# Mutating a nanobody against a DUF2247 family protein

The target is a DUF2247 family protein from Pseudomonadota.

Target sequence: MRSQSDILEDIANFKPMAGSWLPLDNLLNELWLAGEPSVSILPTLFGVFERFPADDGAGVLWSIVHGVEALPYNYEPLLRESYSRTPSEMARIMLARLAKSSGAA

Starting nanobody, numbered sequentially rather than by an antibody scheme: EVQLVESGGGVVQPGGSLRLSCAASGFTSDDDNYYWYRQAAGIERELIASIYHGDSTEYVKSVKGRFTISRDNSENTMYLQMNSLRAEDTGLYYCAKRSFVSARRLPRPPGIGLYWGQGTLVTVSS

Backbone model:
């Protein structure tokens, strides 16, 4: 099992080769298994949204959305910073989901 | 408790077809990802197909165009349609589920889970 930082480095360098997003999903699944993820993973994960702002990764980027939402961290400040830096469709969706979830109390 | 049960494996000639099923029980969510993996003898498990939110799908190059992952939400069942089978497709096929439970959705405890089926054997031989 590789360290969290090694997995994050591969995520940060990921490009879809021949349109394939499965290698990113393998990296994400490895990340979720690497023990308790720290909040420091969020800039790297949101960086994927920023690098592919019009894309949903053939659905793979939903794993980032759902994975971050399952973590016990307040991701909103970092998500808003990511969106301000480079607006992306997945960050927009995630902010909309956050707003709906906060109103459902 | 989440359980996954595969079925549909068997022996088939090259060029033939099989349809694998993976029946899910226990907690399910629209946010869950479903996967097919295969494992040939002496090789680590390989992810070959996935289905995500909104039924978006991905495949490895070696099966793209020949295999189709799908699901039937009314039966909580995922499928892998395998066409134009080759000897190289021989192996043990596992379904898997990655579950996400949001920290913002109470009262269910949040977390990320991974669940495996028992596997179903596919043999492609003359």
């Amino acid at each position: 099992m590789r360290s969290q930082s090694d997995i994050l480095e591969d995520i940060a360098n990921f490009k879809p080769m021949a349109g394939s997003w499965l290698p990113l999903d393998n990296l994400l699944n490895e990340l979720w298994l690497a023990g308790e993820p720290s909040v420091s993973i969020l800039p790297t994960l949101f960086g994927v949204f920023e690098r592919f702002p019009a894309d949903d990764g053939a659905g793979v980027l939903w794993s980032i959305v759902h994975g971050v939402e399952a973590l016990p961290y307040n991701y909103e400040p970092l998500l808003r910073e990511s969106y301000s830096r480079t607006p992306s469709e997945m960050a927009r969706i995630m902010l909309a989901r956050l707003a709906k979830s906060s109103g459902a109390a | 408790e989440v359980q996954l049960v595969e079925s549909g494996g068997g022996v088939v000639q090259p060029g033939g077809s099989l349809r694998l099923s993976c029946a899910a029980s226990g907690f399910t969510s629209d946010d869950d990802n479903y996967y097919w993996y295969r494992q040939a003898a002496g090789i680590e498990r390989e992810l070959i197909a996935s289905i995500y939110h909104g039924d978006s799908t991905e495949y490895v190059k070696s099966v793209k165009g020949r295999f189709t992952i799908s699901r039937d939400n009314s039966e909580n069942t995922m499928y892998l349609q395998m066409n134009s089978l080759r000897a190289e497709d021989t192996g043990l096929y596992y379904c898997a589920k990655r579950s996400f439970v949001s920290a913002r959705r109470l009262p269910r405890p949040p977390g990320i889970g991974l669940y495996w089926g028992q596997g179903t054997l596919v043999t492609v031989s003359s």

Every structure and outcome here is a computed prediction, and none is measured.

## 1. R98K and P110S

Is the R98K, P110S design an improvement or a regression over the starting nanobody, our first reference?

It is a large predicted regression. In the binder's CDR3, Arg98 hydrogen-bonds to target Asn29 and lies against Trp32, while Pro110 only grazes target Ala70. The mutant has no reliable placement on the target. Lysine keeps the charge but lacks arginine's flat guanidinium group, which may matter, although the two mutations cannot be separated.

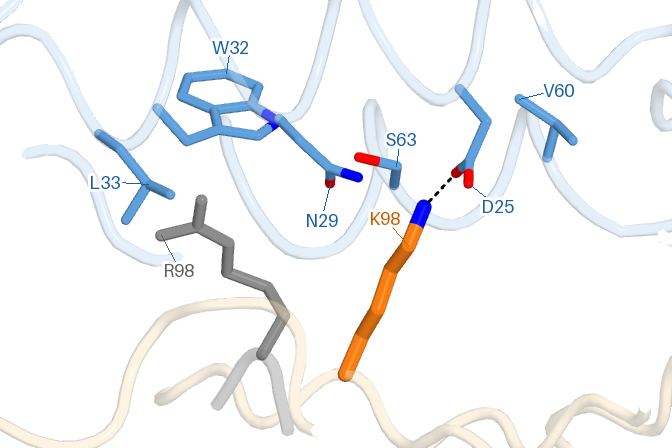
R98K near target Asp25, Asn29, Trp32 and Leu33, with the old side chain gray, the new one orange and target residues blue. Throughout, dashed lines are the polar contacts of just the one model drawn; the text counts only contacts that most of the models share.

## 2. S102P and A103P

Could S102P and A103P cost the binder some of its grip?

Yes, the predicted grip loosens greatly. Binder Ser102 skims target Glu69 and Ala70, and binder Ala103 makes a backbone-to-backbone hydrogen bond with Glu69. No dependable complex emerges for the mutant. Proline restricts the backbone and has no amide hydrogen, so the pair may distort CDR3 in this background.

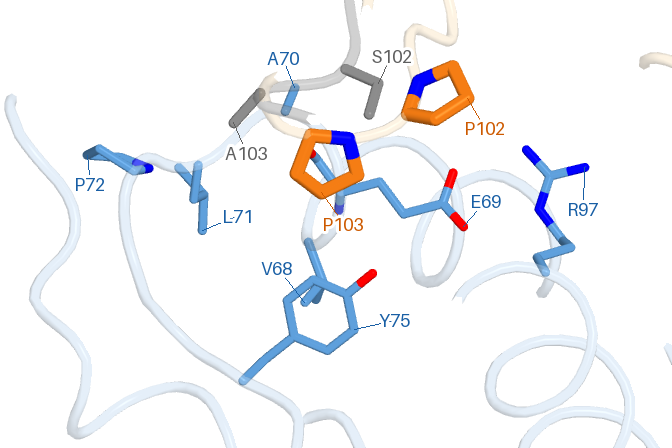
S102P and A103P, overlaid on the reference pose near target Glu69, Ala70, Leu71 and Pro72.

## 3. G54P

Does G54P make this a better or a worse binder?

A worse one, by prediction. Neither glycine nor proline at this CDR2 position holds a lasting target contact. However, neighboring His53 loses its packing against target Trp62, and binder Asp31 loses its salt bridge to target Arg97. Glycine probably allows a loop shape that proline cannot adopt.

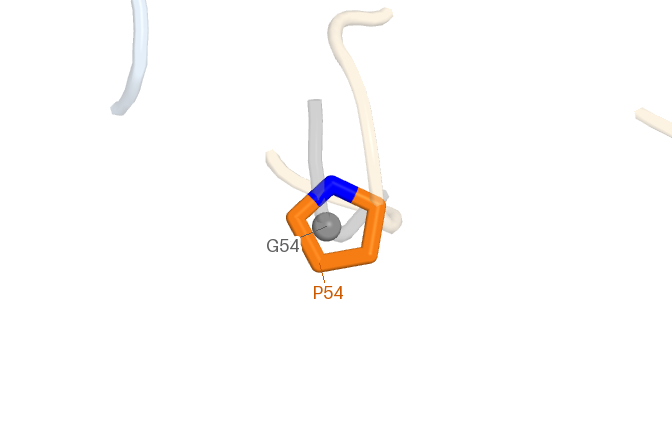
G54P, with no target residue near enough to be drawn.

## 4. V101G and R104K

With V101G and R104K, does the design bind less or more avidly than the reference?

It is predicted to bind far less avidly. Binder Val101 brushes target Ala70, and binder Arg104 rests on target Leu98. The mutant finds no convincing binding position. Glycine could slacken CDR3, or lysine could fit less well against Leu98, but these modest contacts do not settle the cause.

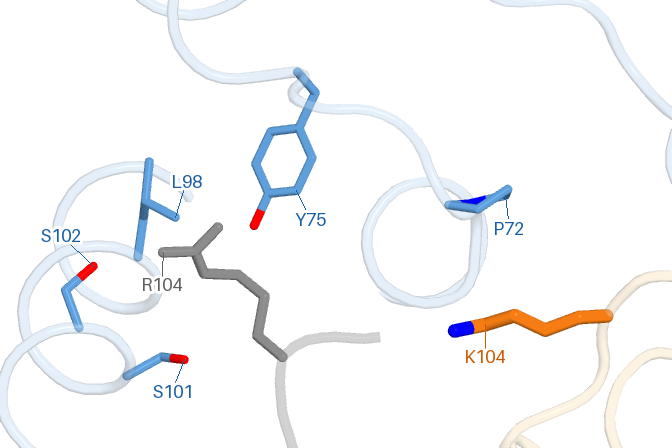
R104K, overlaid on the reference pose near target Leu98, Ser101 and Ser102.

## 5. R98M and A103P

How do R98M and A103P look for binding?

Promising: predicted binding improves, and this design becomes the reference. Met98 gives up arginine's hydrogen bond to target Asn29 but nestles against Asn29, Trp32 and Leu33. Binder Tyr35 now bonds to Asn29, and binder Phe100 reaches Trp32. Meanwhile, Pro103 loses the backbone bond to target Glu69, and binder Arg104 stops packing against target Leu98.

A flexible, nonpolar methionine plausibly suits the Trp32 and Leu33 patch well enough to outweigh those losses, though neither mutation is tested alone.

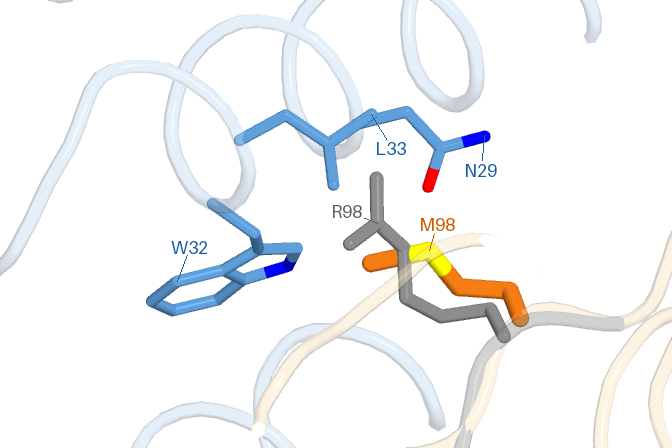
R98M beside target Asn29, Trp32 and Leu33.

## 6. Y35K and Y52T

Is complex formation favored or disfavored by Y35K and Y52T?

It is strongly disfavored in the prediction. Tyr35 in CDR1 hydrogen-bonds to target Asp25 and Asn29, whereas Lys35 offers only a salt bridge to Asp25. Tyr52 in CDR2 covers target Asp25, Gly59 and Val60; Thr52 keeps Gly59 and bonds to the backbone of target Ala58. Binder Phe100 gains target Ala70, but binder Met98 loses Leu33. The new polar links apparently cannot replace two large rings.

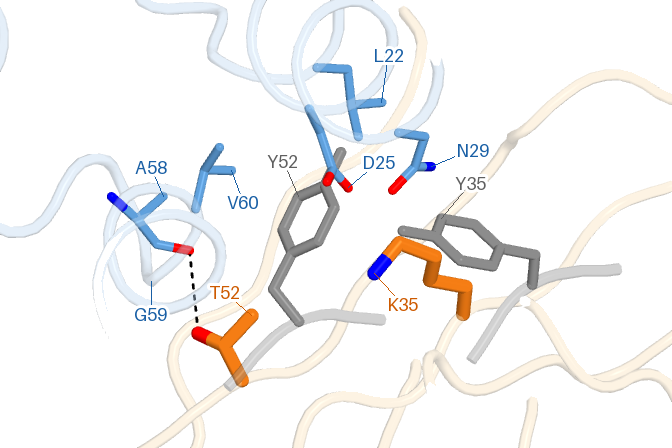
Y35K and Y52T with target Asp25, Asn29, Ala58, Gly59 and Val60.

## 7. Y52K

Is Y52K an improvement or a regression over the reference?

A severe regression is predicted. Lys52 trades tyrosine's packing for a salt bridge with target Asp56, and the nanobody docks differently. A new charge pair seems a poor exchange for the original fit over target Gly59 and Val60.

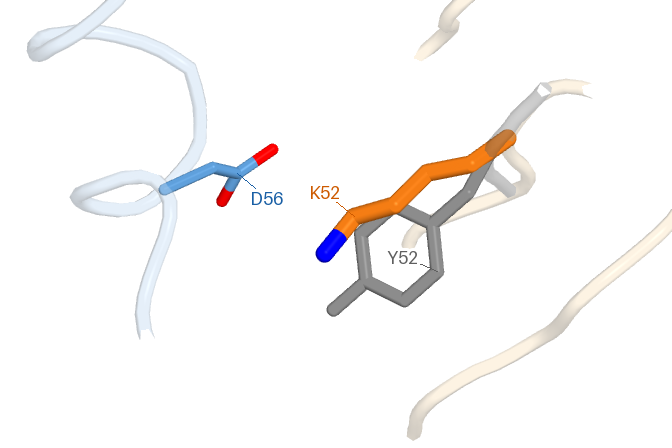
Y52K and target Asp56, with the old binder overlaid on the new pose.

## 8. H53W and F100S

Could H53W and F100S weaken the binder's hold?

Yes, the modelled hold weakens sharply, and no trustworthy pose remains. Binder His53 both hydrogen-bonds to and leans on target Trp62, while binder Phe100 sits among target Trp32, Ser63, His66 and Gly67. Tryptophan may crowd the first site and serine may leave the second unfilled; either could be responsible.

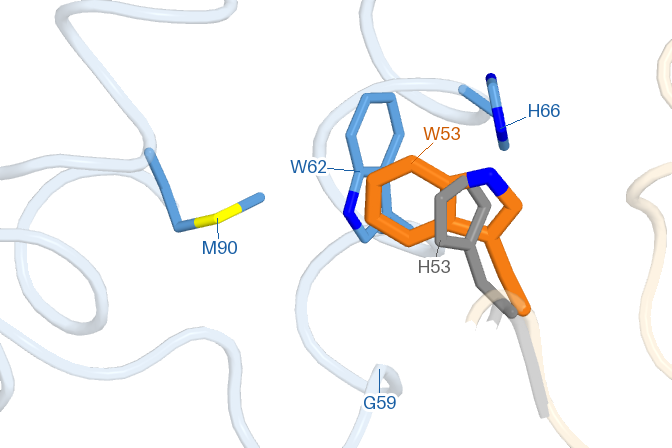
H53W, overlaid on the reference pose near target Gly59, Trp62, His66 and Met90.

## 9. S56M and I112M

Do S56M and I112M give a better or a worse binder?

The computed result is a much worse binder. In CDR2, Met56 still touches target Ala58 but lacks the hydroxyl through which serine can bond to its backbone. In CDR3, Met112 keeps isoleucine's contact with target Ala70 but loses Trp32, and the nanobody shifts. Either loss may contribute, since a longer side chain need not fill the same space.

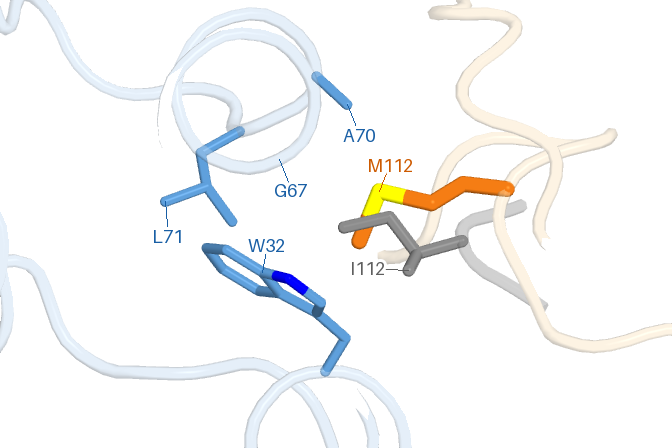
I112M with target Trp32, Gly67, Ala70 and Leu71.

## 10. F100L

How does F100L look for binding?

Poor: predicted binding deteriorates greatly. Binder Phe100 spans target Trp32, Ser63, His66 and Gly67, and with leucine the nanobody cannot be placed with confidence. This single mutation suggests that hydrophobicity is insufficient here. A broad, flat ring can lie closely on a helix where glycine leaves room.

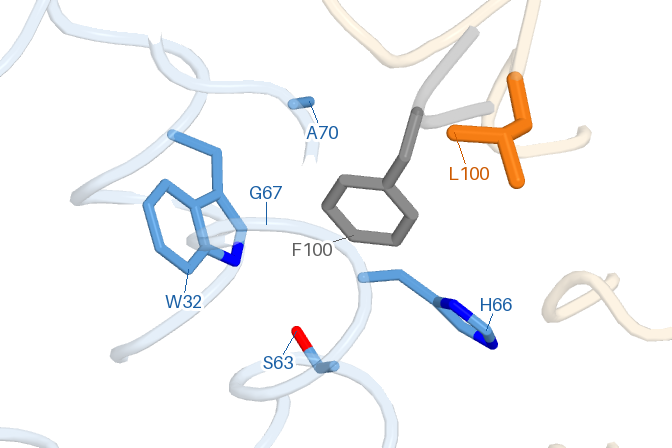
F100L, overlaid on the reference pose among target Trp32, Ser63, His66 and Gly67.

## 11. H53I

Does the H53I design bind less or more avidly than the reference?

Much less avidly, according to the prediction. Binder Ile53 still presses against target Trp62, but histidine's hydrogen bond to it is gone. The site appears to prefer a compact polar ring to a branched hydrocarbon.

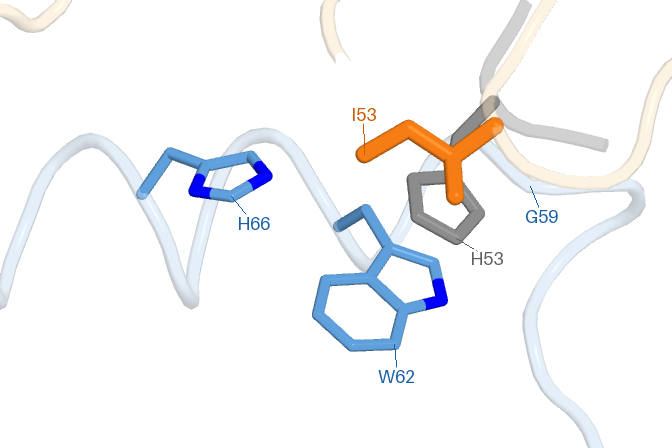
H53I beside target Gly59, Trp62 and His66.

## 12. Y35V and S56M

Do Y35V and S56M favor or disfavor complex formation?

They are predicted to disfavor it heavily, leaving no well-defined complex. Valine cannot make tyrosine's hydrogen bonds to target Asp25 and Asn29, and methionine cannot reproduce serine's bond to target Ala58. Removing both hydroxyls likely strips away anchors in CDR1 and CDR2 together.

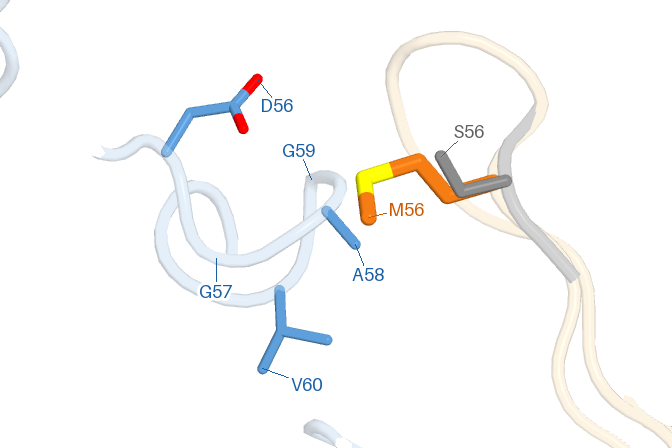
S56M, overlaid on the reference pose near target Asp56, Gly57, Ala58 and Gly59.

## 13. Y52A

For binding, is Y52A a step forward or back?

It is a long step back in predicted binding. Of the tyrosine's contacts with target Asp25, Gly59 and Val60, alanine retains only Gly59. Binder position 52 seems to need enough reach to cover this surface.

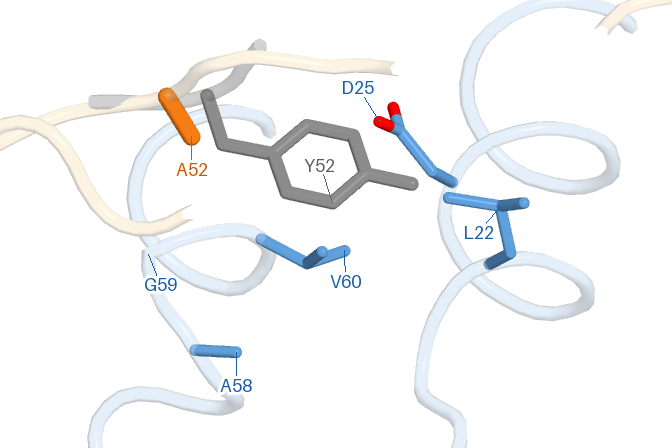
Y52A with target Asp25, Ala58, Gly59 and Val60.

## 14. Y35L and S56F

Could Y35L and S56F loosen the binder's grip?

Yes, the expected loss is large. Binder Leu35 makes only glancing contact with target Asp25 and Asn29, without tyrosine's hydrogen bonds. Binder Phe56 leaves target Ala58 for Gly59 and Trp62, and the pose moves. The added nonpolar contact apparently fails to repay the lost polar bonds.

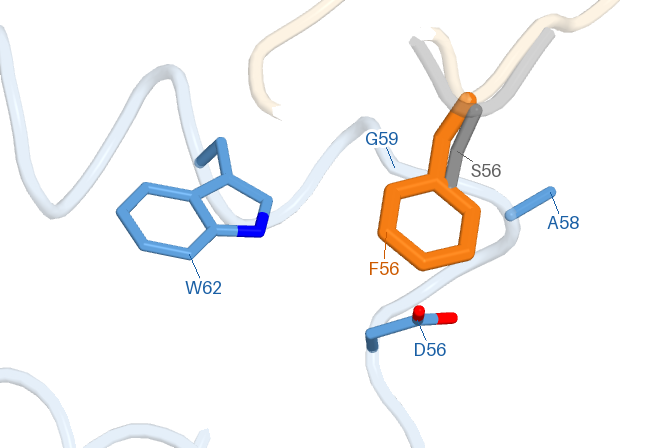
S56F near target Ala58, Gly59 and Trp62, with the old binder overlaid on the new pose.

## 15. Y35N

Does Y35N turn the reference into a better or a worse binder?

A far worse binder is predicted. Asparagine is polar, yet it scarcely reaches target Asp25 and Asn29. Binder Ser50 picks up a hydrogen bond to Asp25 and binder Leu47 meets target Asp25 and Asn26, while binder Met98 loses target Leu33. Changed alone, position 35 appears to need tyrosine's length as well as its polarity.

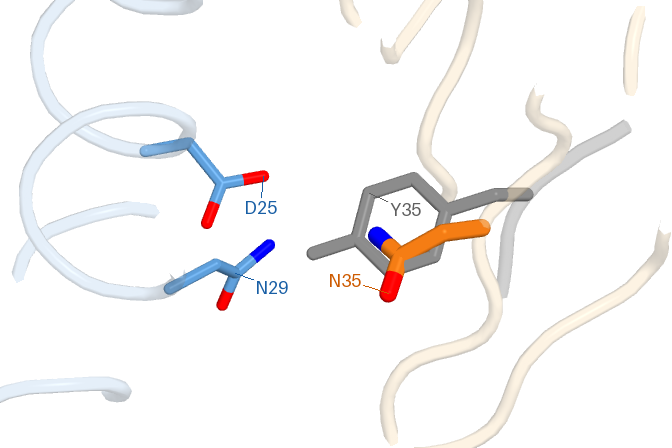
Y35N with target Asp25 and Asn29.

## 16. Y52R and S102P

With Y52R and S102P, is binding less or more avid?

It is predicted to be more avid, and this design becomes the reference. Arg52 preserves the packing on target Gly59 and Val60 and adds a hydrogen bond to the Ala58 backbone. Its long chain and flat end may stand in for tyrosine as threonine, alanine and lysine do not; charge alone would not explain the contrast with lysine.

Binder Pro102 lightly touches target Glu69 and Ala70, where serine has no stable contact, and may share the credit. Both prolines from design 2 are now present, so their effect seems to depend on the surrounding sequence.

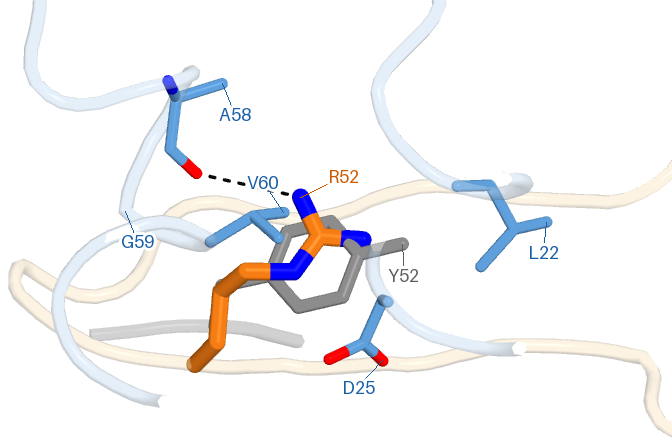
Y52R with target Asp25, Ala58, Gly59 and Val60.

## 17. P103F

What is the outlook for binding with P103F?

Good: modelled binding improves, making this the new reference. Binder Pro103 rests only on target Ala70, whereas Phe103 extends across Ala70, Leu71 and Pro72 and restores the backbone hydrogen bond with Glu69. A freer backbone and a larger nonpolar surface probably both help. Elsewhere, binder Arg52 gains a salt bridge to target Asp25, and binder Ser56 settles against target Ala58.

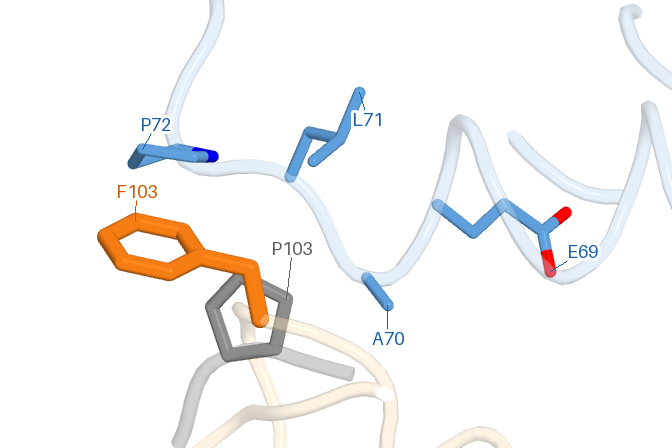
P103F beside target Glu69, Ala70, Leu71 and Pro72.

## 18. D31Q and R104Y

Is the complex favored or disfavored by D31Q and R104Y?

It is computed to be strongly disfavored, so the reference stands. In CDR1, Gln31 stays against target His66 but loses aspartate's hydrogen bond to it. Binder Tyr104 lies against target Glu69 and Ser101, replacing arginine's faint contacts.

CDR2 also rearranges: Ser50 gains a bond to target Asp25, Arg52 switches its backbone partner from target Ala58 to Gly59, His53 loses its bond to target Trp62, and Ser56 leaves Ala58. The losses may outweigh the gains, but neither mutation can be blamed alone.

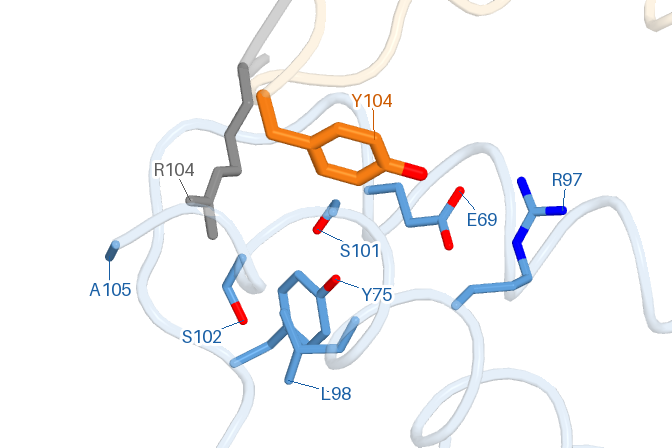
R104Y near target Glu69, Leu98, Ser101 and Ser102.

## What this target wants from a binder

Design 17 is the best overall. It carries Y52R, R98M, S102P and A103F, and is predicted to bind far better than the starting nanobody.

Final sequence: EVQLVESGGGVVQPGGSLRLSCAASGFTSDDDNYYWYRQAAGIERELIASIRHGDSTEYVKSVKGRFTISRDNSENTMYLQMNSLRAEDTGLYYCAKMSFVPFRRLPRPPGIGLYWGQGTLVTVSS

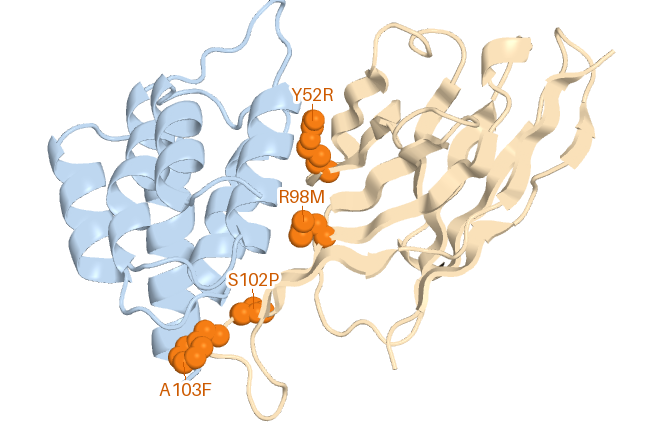
The final complex, with the target pale blue, the binder pale orange and side chains that differ from the start as orange spheres.

In CDR3, the predictions favor nonpolar side chains of the appropriate shape. Single mutations support an aromatic ring at 100, between target Trp32 and Gly67, and another at 103, over target Ala70 to Pro72, with its backbone bonded to Glu69. Met98 against target Leu33 and Ile112 against target Trp32 are supported only by paired mutations.

In CDR1 and CDR2, they favor side chains that combine packing with well-placed polar bonds: Tyr35 for target Asp25 and Asn29, His53 for target Trp62, and arginine or tyrosine at 52 across target Gly59 and Val60. Binder Asp31 and Ser56 also seem worth keeping, on weaker evidence. Binder Leu47, Glu58 and Leu114 contribute contacts but remain untested.

The predictions argue against shortening binder residues 35 or 52, putting lysine at 52, replacing the rings at 53 or 100 with aliphatic chains, and placing proline at 54.